A binder for this site on adenylate kinase, from the DPANN group of archaea, has two kinds of chemistry to satisfy at once. One part of the surface is greasy, lined with leucine and valine, while another is crowded with lysine and arginine that sit close to acidic side chains. A charge placed there can easily meet a partner and an opponent together.

The target sequence: MRIIILGPPGSGKGTIAEKLAKELKLFHFSPGELLREEVQKQTTLGKEIKQYLDKGELVPNAFVTQLVKLELKNKKNFILDGFPRSLEQAKDIDDLKITIVFAMDVSETIVLKRLAQRRICATGEHTYHRTILPPKKKGICDYDGTKLIQRKDDKPSTIKERFKVYRKETIPVIQYFKRKKLLDIIDGTQDPETVYTTVKRILHT

The starting binder, a three-helix miniprotein of 72 residues: SKKEKFKKLFKKVFDFLENLGNKSPDEDRRILNKLEKELKKLDKGLTKEEKKMKKGAKEMIFMIWDYVDDQE

The predicted pose of the binder on its target:
């Protein structure tokens, strides 16, 4: 089973990918997680990234694709989360024989509404949403018992820009996999459990 | 120069990666928002090389955003 999951910011993509990976025993590949781990563990690859960045040089686009292929070299069952991000990257992984691509469909308006419902504990370590991820006790963190607050963020402009980039970069990827008859569009407006049940039904598990 | 501003931004991205996930998800999002805004200001009068630097920084920041979004 070789899965790609695509979704705009705030779509709940990561929650679905994590649940699928655990239940179906899939290798969960995330380029951002890989970059974080390689840098923090000071691996050969992390040191190479540091050298590029210290010199102000780009990490080449082909480098991310090479990382994906290296990490997946001996993996038969995986889910790609956050890759591909461009048509070029999508074409570069044709040899991975992807079996299905899920695209989370959720509007910018709904994601902005979810941002407005976001609540955090006093330390900012625990995040809740009034409707889709509520605390056990209204207004109270489940872990530290502090009062949940709504932070004023300067983030609505940032989320709008990230949606703009997502639509520009990801629509060609979606169209590519649709032409290959690998694409399933998932209604991302529903609660995470309903979305997950829908994805499992499509996978016939 | 704008090239030097890109180099400083890349160093900030690397320093952020070194500490990513070691603090709260909210703090990680706040720092990443600042880096993205800083990148956005580097927009006018770019050479071909500087446009490539901007594209690469943008791709890295968005890969890191996918990681941060997945932690919700």
């Amino acid at each position: 089973m070789r899965i790609i999951i695509l979704g705009p910011p705030g779509s709940g993509k990561g929650t679905i990918a994590e649940k699928l990976a655990k239940e179906l025993k899939l290798f969960h590949f995330s380029p951002g997680e890989l970059l974080r781990e390689e840098v923090q563990k000071q691996t050969t690859l992390g040191k190479e990234i540091k050298q590029y960045l210290d010199k102000g040089e780009l990490v080449p686009n082909a480098f991310v694709t090479q990382l994906v292929k290296l990490e997946l070299k001996n993996k038969k069952n995986f889910i790609l989360d956050g890759f591909p991000r461009s048509l070029e990257q999508a074409k570069d992984i044709d040899d991975l024989k992807i079996t299905i691509v899920f695209a989370m469909d959720v509007s910018e308006t709904i994601v902005l509404k979810r941002l407005a419902q976001r609540r955090i504990c006093a330390t900012g370590e625990h995040t809740y949403h009034r409707t889709i991820l509520p605390p056990k006790k209204k207004g109270i963190c489940d872990y530290d018992g502090t009062k949940l607050i709504q932070r004023k963020d300067d983030k609505p402009s940032t989320i709008k820009e990230r949606f703009k980039v997502y639509r520009k970069e990801t629509i060609p990827v979606i169209q590519y996999f649709k032409r290959k008859k690998l694409l399933d569009i998932i209604d991302g407006t529903q609660d995470p459990e309903t979305v997950y049940t829908t994805v499992k039904r499509i996978l016939h598990t | 120069s704008k090239k030097e501003k890109f180099k400083k931004l890349f160093k900030k991205v690397f320093d952020f990666l070194e500490n990513l996930g070691n603090k709260s998800p909210d703090e990680d999002r706040r720092i990443l928002n600042k880096l993205e805004k800083e990148l956005k200001k580097l927009d006018k009068g770019l050479t071909k090389e500087e446009k490539k630097m901007k594209k690469g920084a943008k791709e890295m920041i968005f890969m890191i955003w996918d990681y941060v979004d997945d932690q919700e």

All structures and effects here came from computation, and none from experiment. Each mutant was built on the working design, the best one up to that point, and compared with it.

With E36K, predicted binding came out weaker than for the starting design. The glutamate, in the binder's second helix, had only grazed the target's T158 and R162, and the lysine found no lasting partner. Reversing the charge so near an arginine may have been unfavorable, and the binder's D26 also stopped resting against the target's R151.

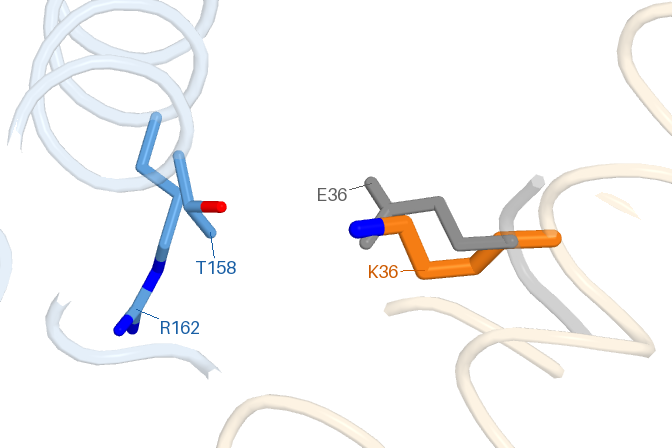
E36K beside the target's T158 and R162, with the old side chain gray, the new one orange and target residues blue. Only one of the repeated predictions is pictured each time, with dashes for its possible hydrogen bonds; the description keeps to bonds found in a majority of the models.

The way I see it, F10L with F14Q was a loss for predicted binding. Both sit in the first helix. Leucine kept the old contacts with the target's L53 and G56, but glutamine reached only L53, where F14 had also covered V39 and K50. I suspect the missing ring at position 14, though the pairing leaves that open. New salt bridges to the target's D54 and K50 did not make up the difference.

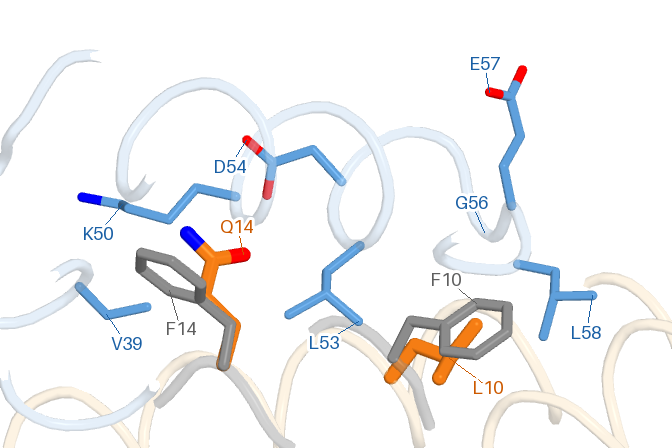
F10L and F14Q, with the target's V39, K50, L53 and G56.

D70Q, when placed in the working design, shifted modelled binding unfavorably. Near the end of the third helix, the aspartate had formed a salt bridge with the target's K13 and a hydrogen bond to the backbone of its G14. Glutamine gave up both for a hydrogen bond to the target's D81. Those links were apparently worth more than relief from a neighboring acid.

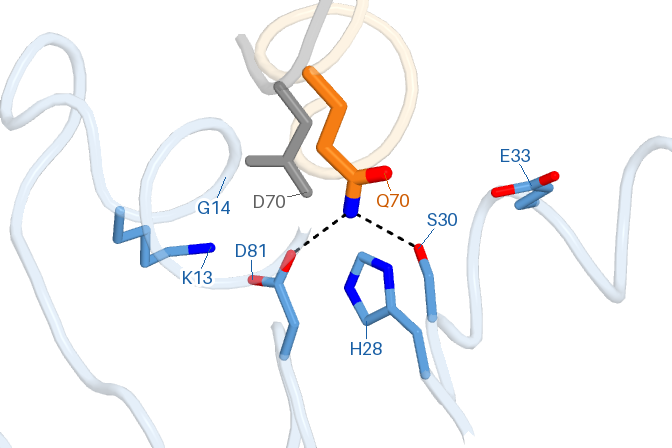
D70Q among the target's K13, G14 and D81.

Had L17M and M63L been adopted, the target would be expected to be held more weakly. Methionine at 17 reproduced the leucine's contacts with the target's L35, V39 and Q40. Leucine at 63, however, only skimmed P31, L35 and V64, the target patch where methionine had nestled. A long, flexible chain may fit there better than a branched one, although neither swap was tested alone.

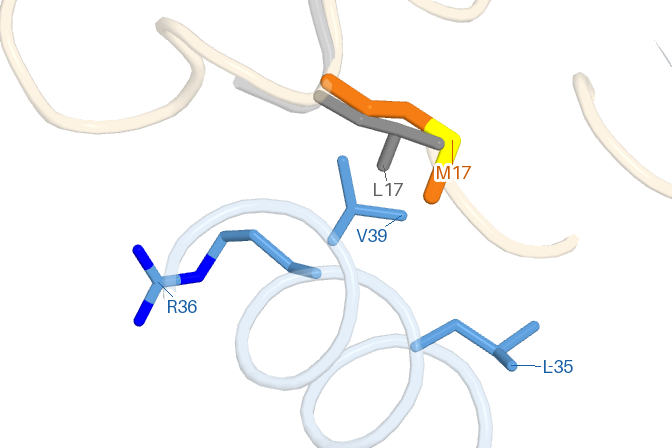
L17M, with the target's L35, R36 and V39.

With S24P, computed binding was about equal to the working design's. The serine, in the loop before the second helix, had lain against the target's G124 and E125, whereas proline merely brushed T123. Those loop contacts seemed to count for little, and the serine stayed.

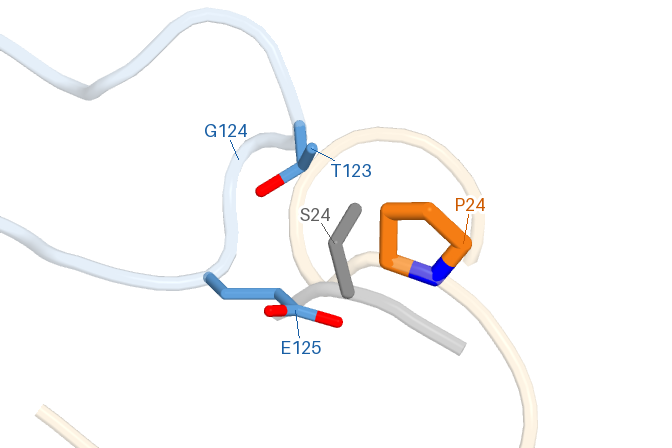
S24P next to the target's T123, G124 and E125.

I read F62D with D70T as a predicted loss for binding. In the third helix, F62 had leaned on the target's R85 and V165. Aspartate kept R85, let go of V165 and brought a negative charge close to the target's E169. Threonine at 70 lost the bonds to the target's K13 and G14, as glutamine had. Either swap could have hurt.

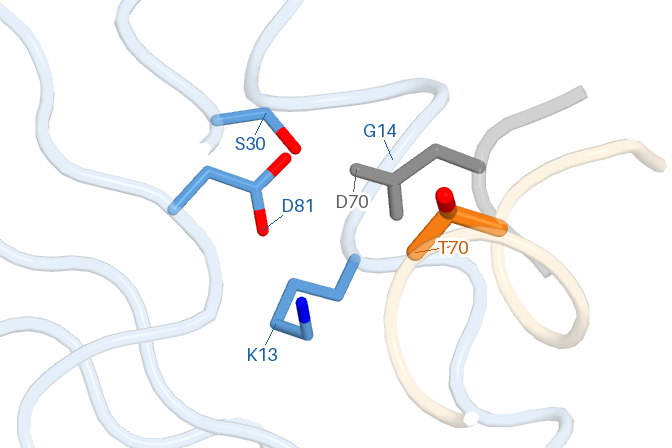
D70T, with the target's K13, G14 and D81.

Placing K52I and A57L in the third helix left modelled binding where it was. Isoleucine settled against the target's L58, which the lysine had hardly reached, while position 57 made no persistent contact with either side chain. The binder's F10 also touched more of the target, but this extra greasy contact brought no evident benefit, and neither swap was kept.

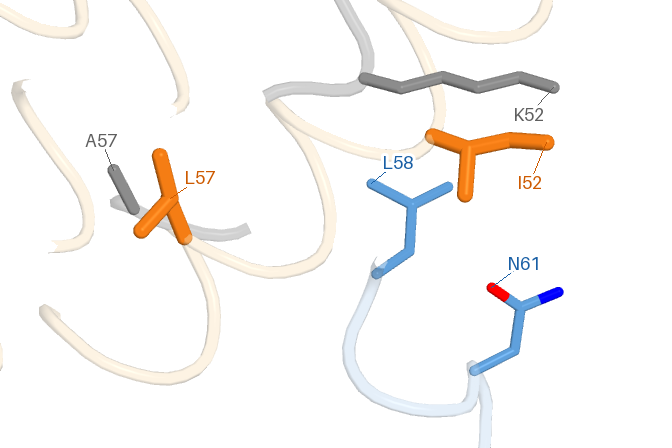
K52I and A57L near the target's L58 and N61.

Should F14Y be adopted, the prediction ran, the target would be held more tightly. Tyrosine lay against the target's V39, K50 and L53, just as phenylalanine had. It preserved the ring that glutamine lacked and added a hydroxyl, which may suit the edge of a greasy patch, but the contacts did not explain the gain. This mutant became the working design.

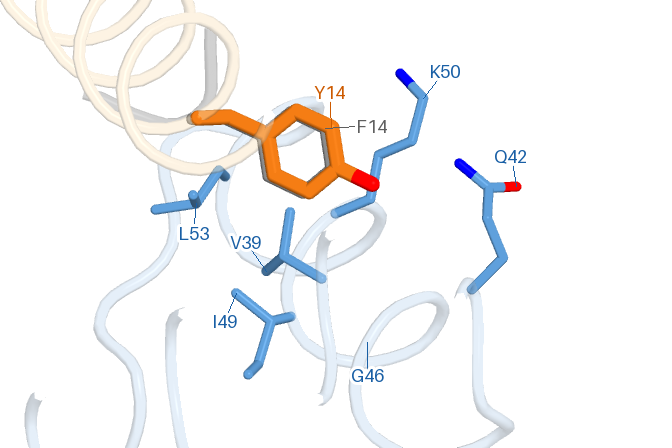
F14Y, with the target's V39, G46, I49, K50 and L53.

With F10V and E72W, predicted binding came out far weaker than for the working design. Valine held on to the target's L53 but lost G56. At the binder's tip, E72 had been forming a salt bridge with the target's R118, and tryptophan instead lay against G12, T15, R114, D191 and P192. The salt bridge from the binder's D26 to the target's R151 vanished too. The bulky ring may have unsettled the fit, though the valine could share the blame.

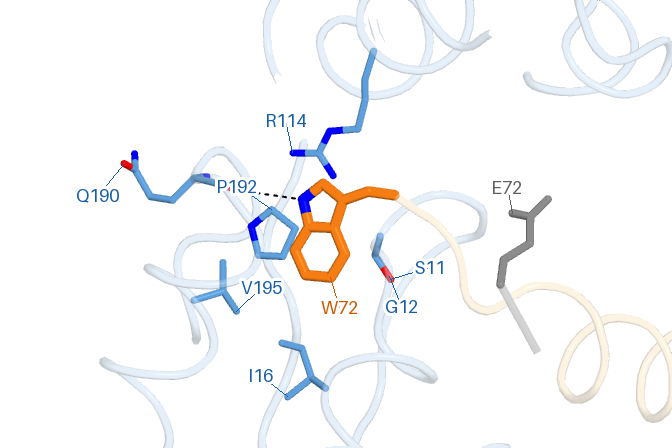
E72W near the target's G12, R114 and P192, with the old binder laid onto the new pose.

To my eye, E72Q was a loss for computed binding. Glutamine still reached the target's R118, but through a hydrogen bond in place of the salt bridge. Since the two side chains are nearly the same shape, this pointed to the negative charge as the useful feature, which tryptophan had also lacked.

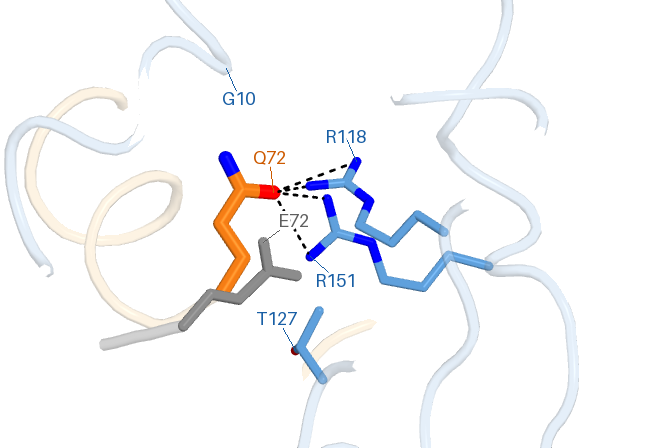
E72Q, with the target's R118, T127 and R151.

N33Y, introduced into the second helix, left predicted binding essentially unchanged. The asparagine had hydrogen-bonded to the backbone of the target's D153, and the tyrosine rested on its T158 instead. It looked like an even trade, and it was not carried forward.

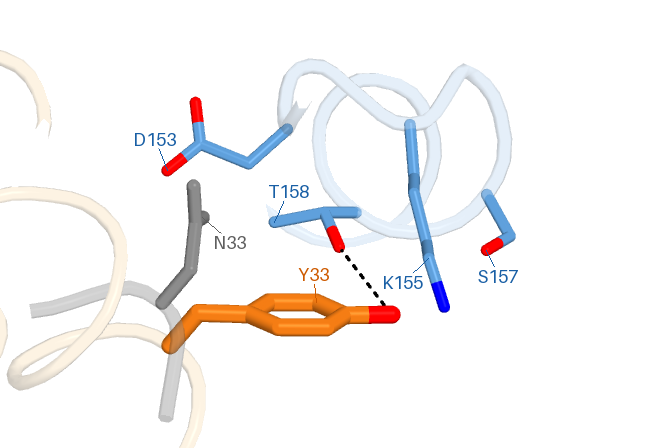
N33Y beside the target's D153 and T158.

Had L20Y been adopted, the modelled grip on the target would have been weaker. This loop residue follows the first helix. Both side chains lay along the target's R36, and both versions kept a backbone hydrogen bond to its Q40, but the one to R36 disappeared with tyrosine. The binder's M60 also lost the target's L35, so the larger ring may have nudged the surrounding interface out of place.

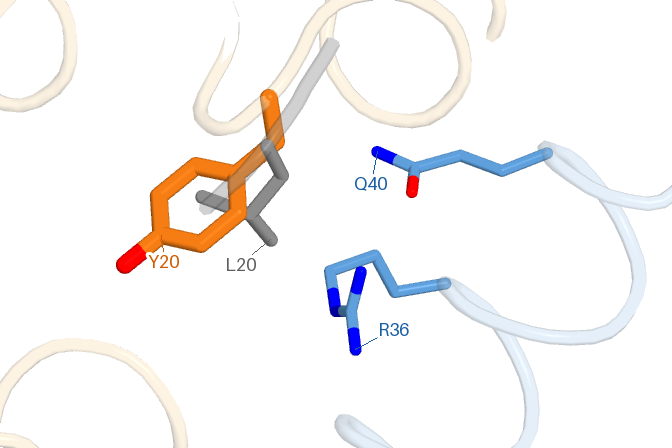
L20Y, with the target's R36 and Q40.

With K7R and I64T, computed binding fell below that of the working design. In the first helix, arginine touched the target's G56 where lysine had touched its K55. In the third, isoleucine had no regular partner and threonine only grazed the target's L35, which the binder's M60 again lost. A small polar residue at 64 might support that helix less well, but the contacts offered no clear cause.

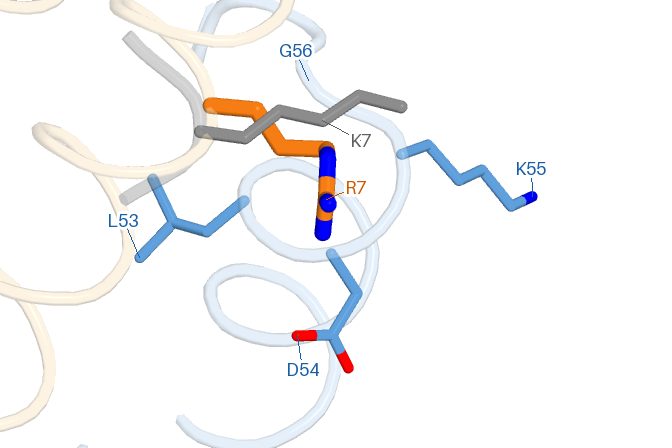
K7R near the target's K55 and G56.

As I see it, N33E with E36F was a gain for predicted binding. Phenylalanine at 36 lay against the target's E161, giving real contact where glutamate and lysine had offered little or none. Glutamate at 33 looked less helpful, since it lost the hydrogen bond to the target's D153 and sat near the like-charged D154. Elsewhere, the binder's D26 and R29 gained hydrogen bonds to the target's G124 and T127. The ring is a plausible contributor, but the credit belongs to the pair, and both joined the working design.

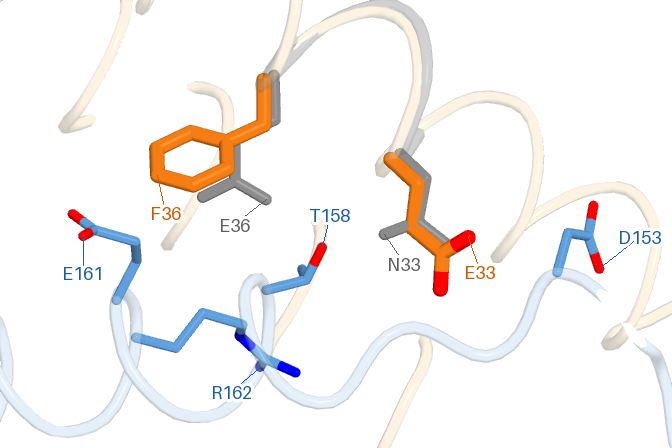
N33E and E36F, with the target's D153, T158, E161 and R162.

Putting F10Q and M53N into the working design moved modelled binding in the unfavorable direction. Glutamine kept the target's L53 and traded G56 and E57 for L58 and V59, even hydrogen-bonding to the V59 backbone. Asparagine at 53, in the third helix, lost methionine's contact with the target's G56 and scarcely reached L58. Two polar amides probably suited this largely nonpolar patch less well than the side chains they replaced.

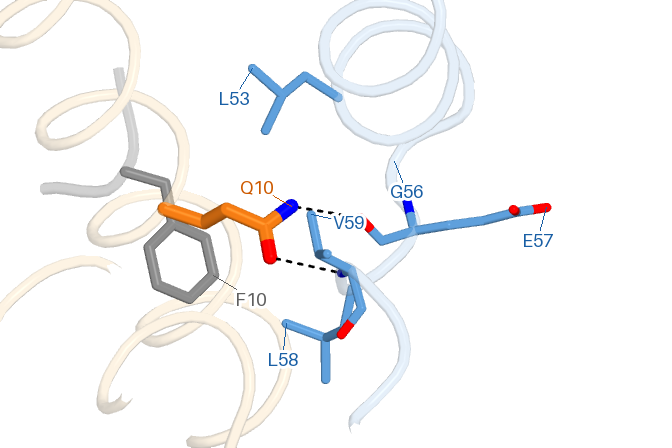
F10Q, with the target's L53, G56, E57, L58 and V59.

Should E18K and I64L be adopted, the models indicated, the target would be held more tightly. Lysine, at the end of the first helix, kept the backbone hydrogen bond to the target's Q40 but lost glutamate's contact with V39. Leucine at 64 only brushed the target's G32, as isoleucine had. The binder's Y67 gained a hydrogen bond to the target's E33, but other contacts lapsed, so the reason for the improvement remained unclear. Both swaps were carried forward.

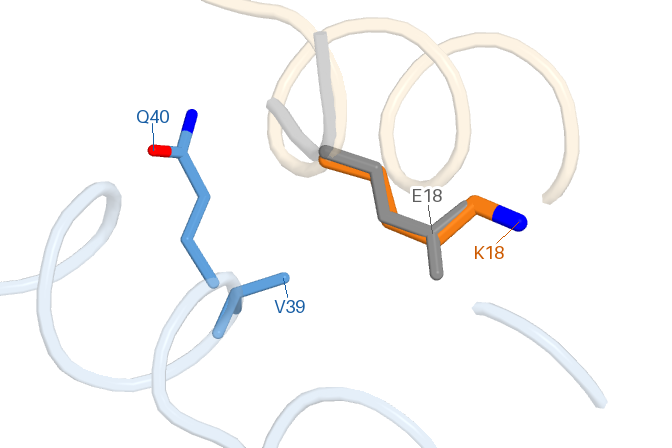
E18K beside the target's V39 and Q40.

With K3R and K55Q, predicted binding came out about level with the working design. The binder's position 3 stayed clear of the target either way, and its position 55 went from no lasting contact to a faint one with the target's E169. Both seemed too peripheral to matter much, and neither was kept.

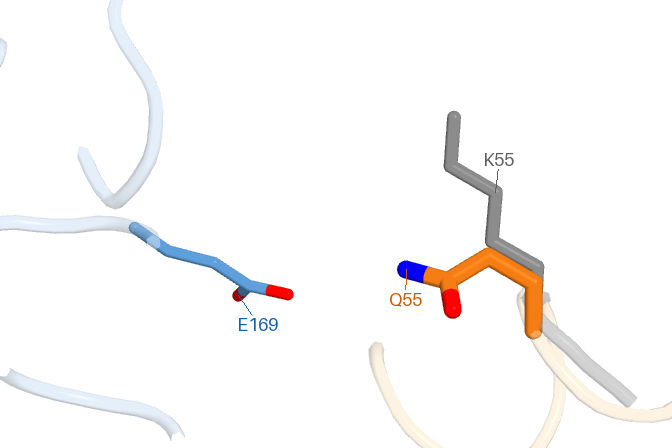
K55Q near the target's E169.

The best design overall carried F14Y, E18K, N33E, E36F and I64L. It was predicted to bind far better than the starting design, with a confidently modelled interface.

Its sequence: SKKEKFKKLFKKVYDFLKNLGNKSPDEDRRILEKLFKELKKLDKGLTKEEKKMKKGAKEMIFMLWDYVDDQE

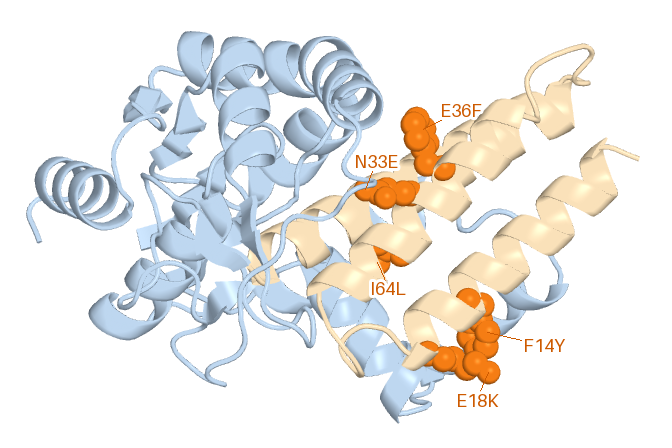
The final complex, with the target pale blue, the binder pale orange and the side chains that differ from the start as orange spheres.

For the greasy part of this target, the predictions favor large, mostly nonpolar binder side chains. That means tyrosine at 14 against the target's V39, K50 and L53, phenylalanine at 10 against L53 and G56, and methionine at 63 against P31 and L35. Leucine at 17 and 20 covers the target's stretch from L35 to Q40. Across the site, phenylalanine at 62 meets the target's V165, and phenylalanine at 36 meets its E161. Of these, only positions 14 and 20 had their preferred residue singled out by a lone swap.

For the basic part, the predictions favor acids, most clearly aspartate at 70 for the target's K13 and glutamate at 72 for its R118. The binder's D26, D66 and D69 formed further salt bridges with the target's R151, R85 and R162, respectively, though they were never varied.

The models argue against neutralizing 70 or 72, placing lysine at 36 or tyrosine at 20, and, less directly, putting smaller or polar residues in place of the rings at 10, 14 and 62. Extra contact alone was no guarantee of better predicted binding, so the safer course is to keep the charge pairs and the nonpolar fit intact.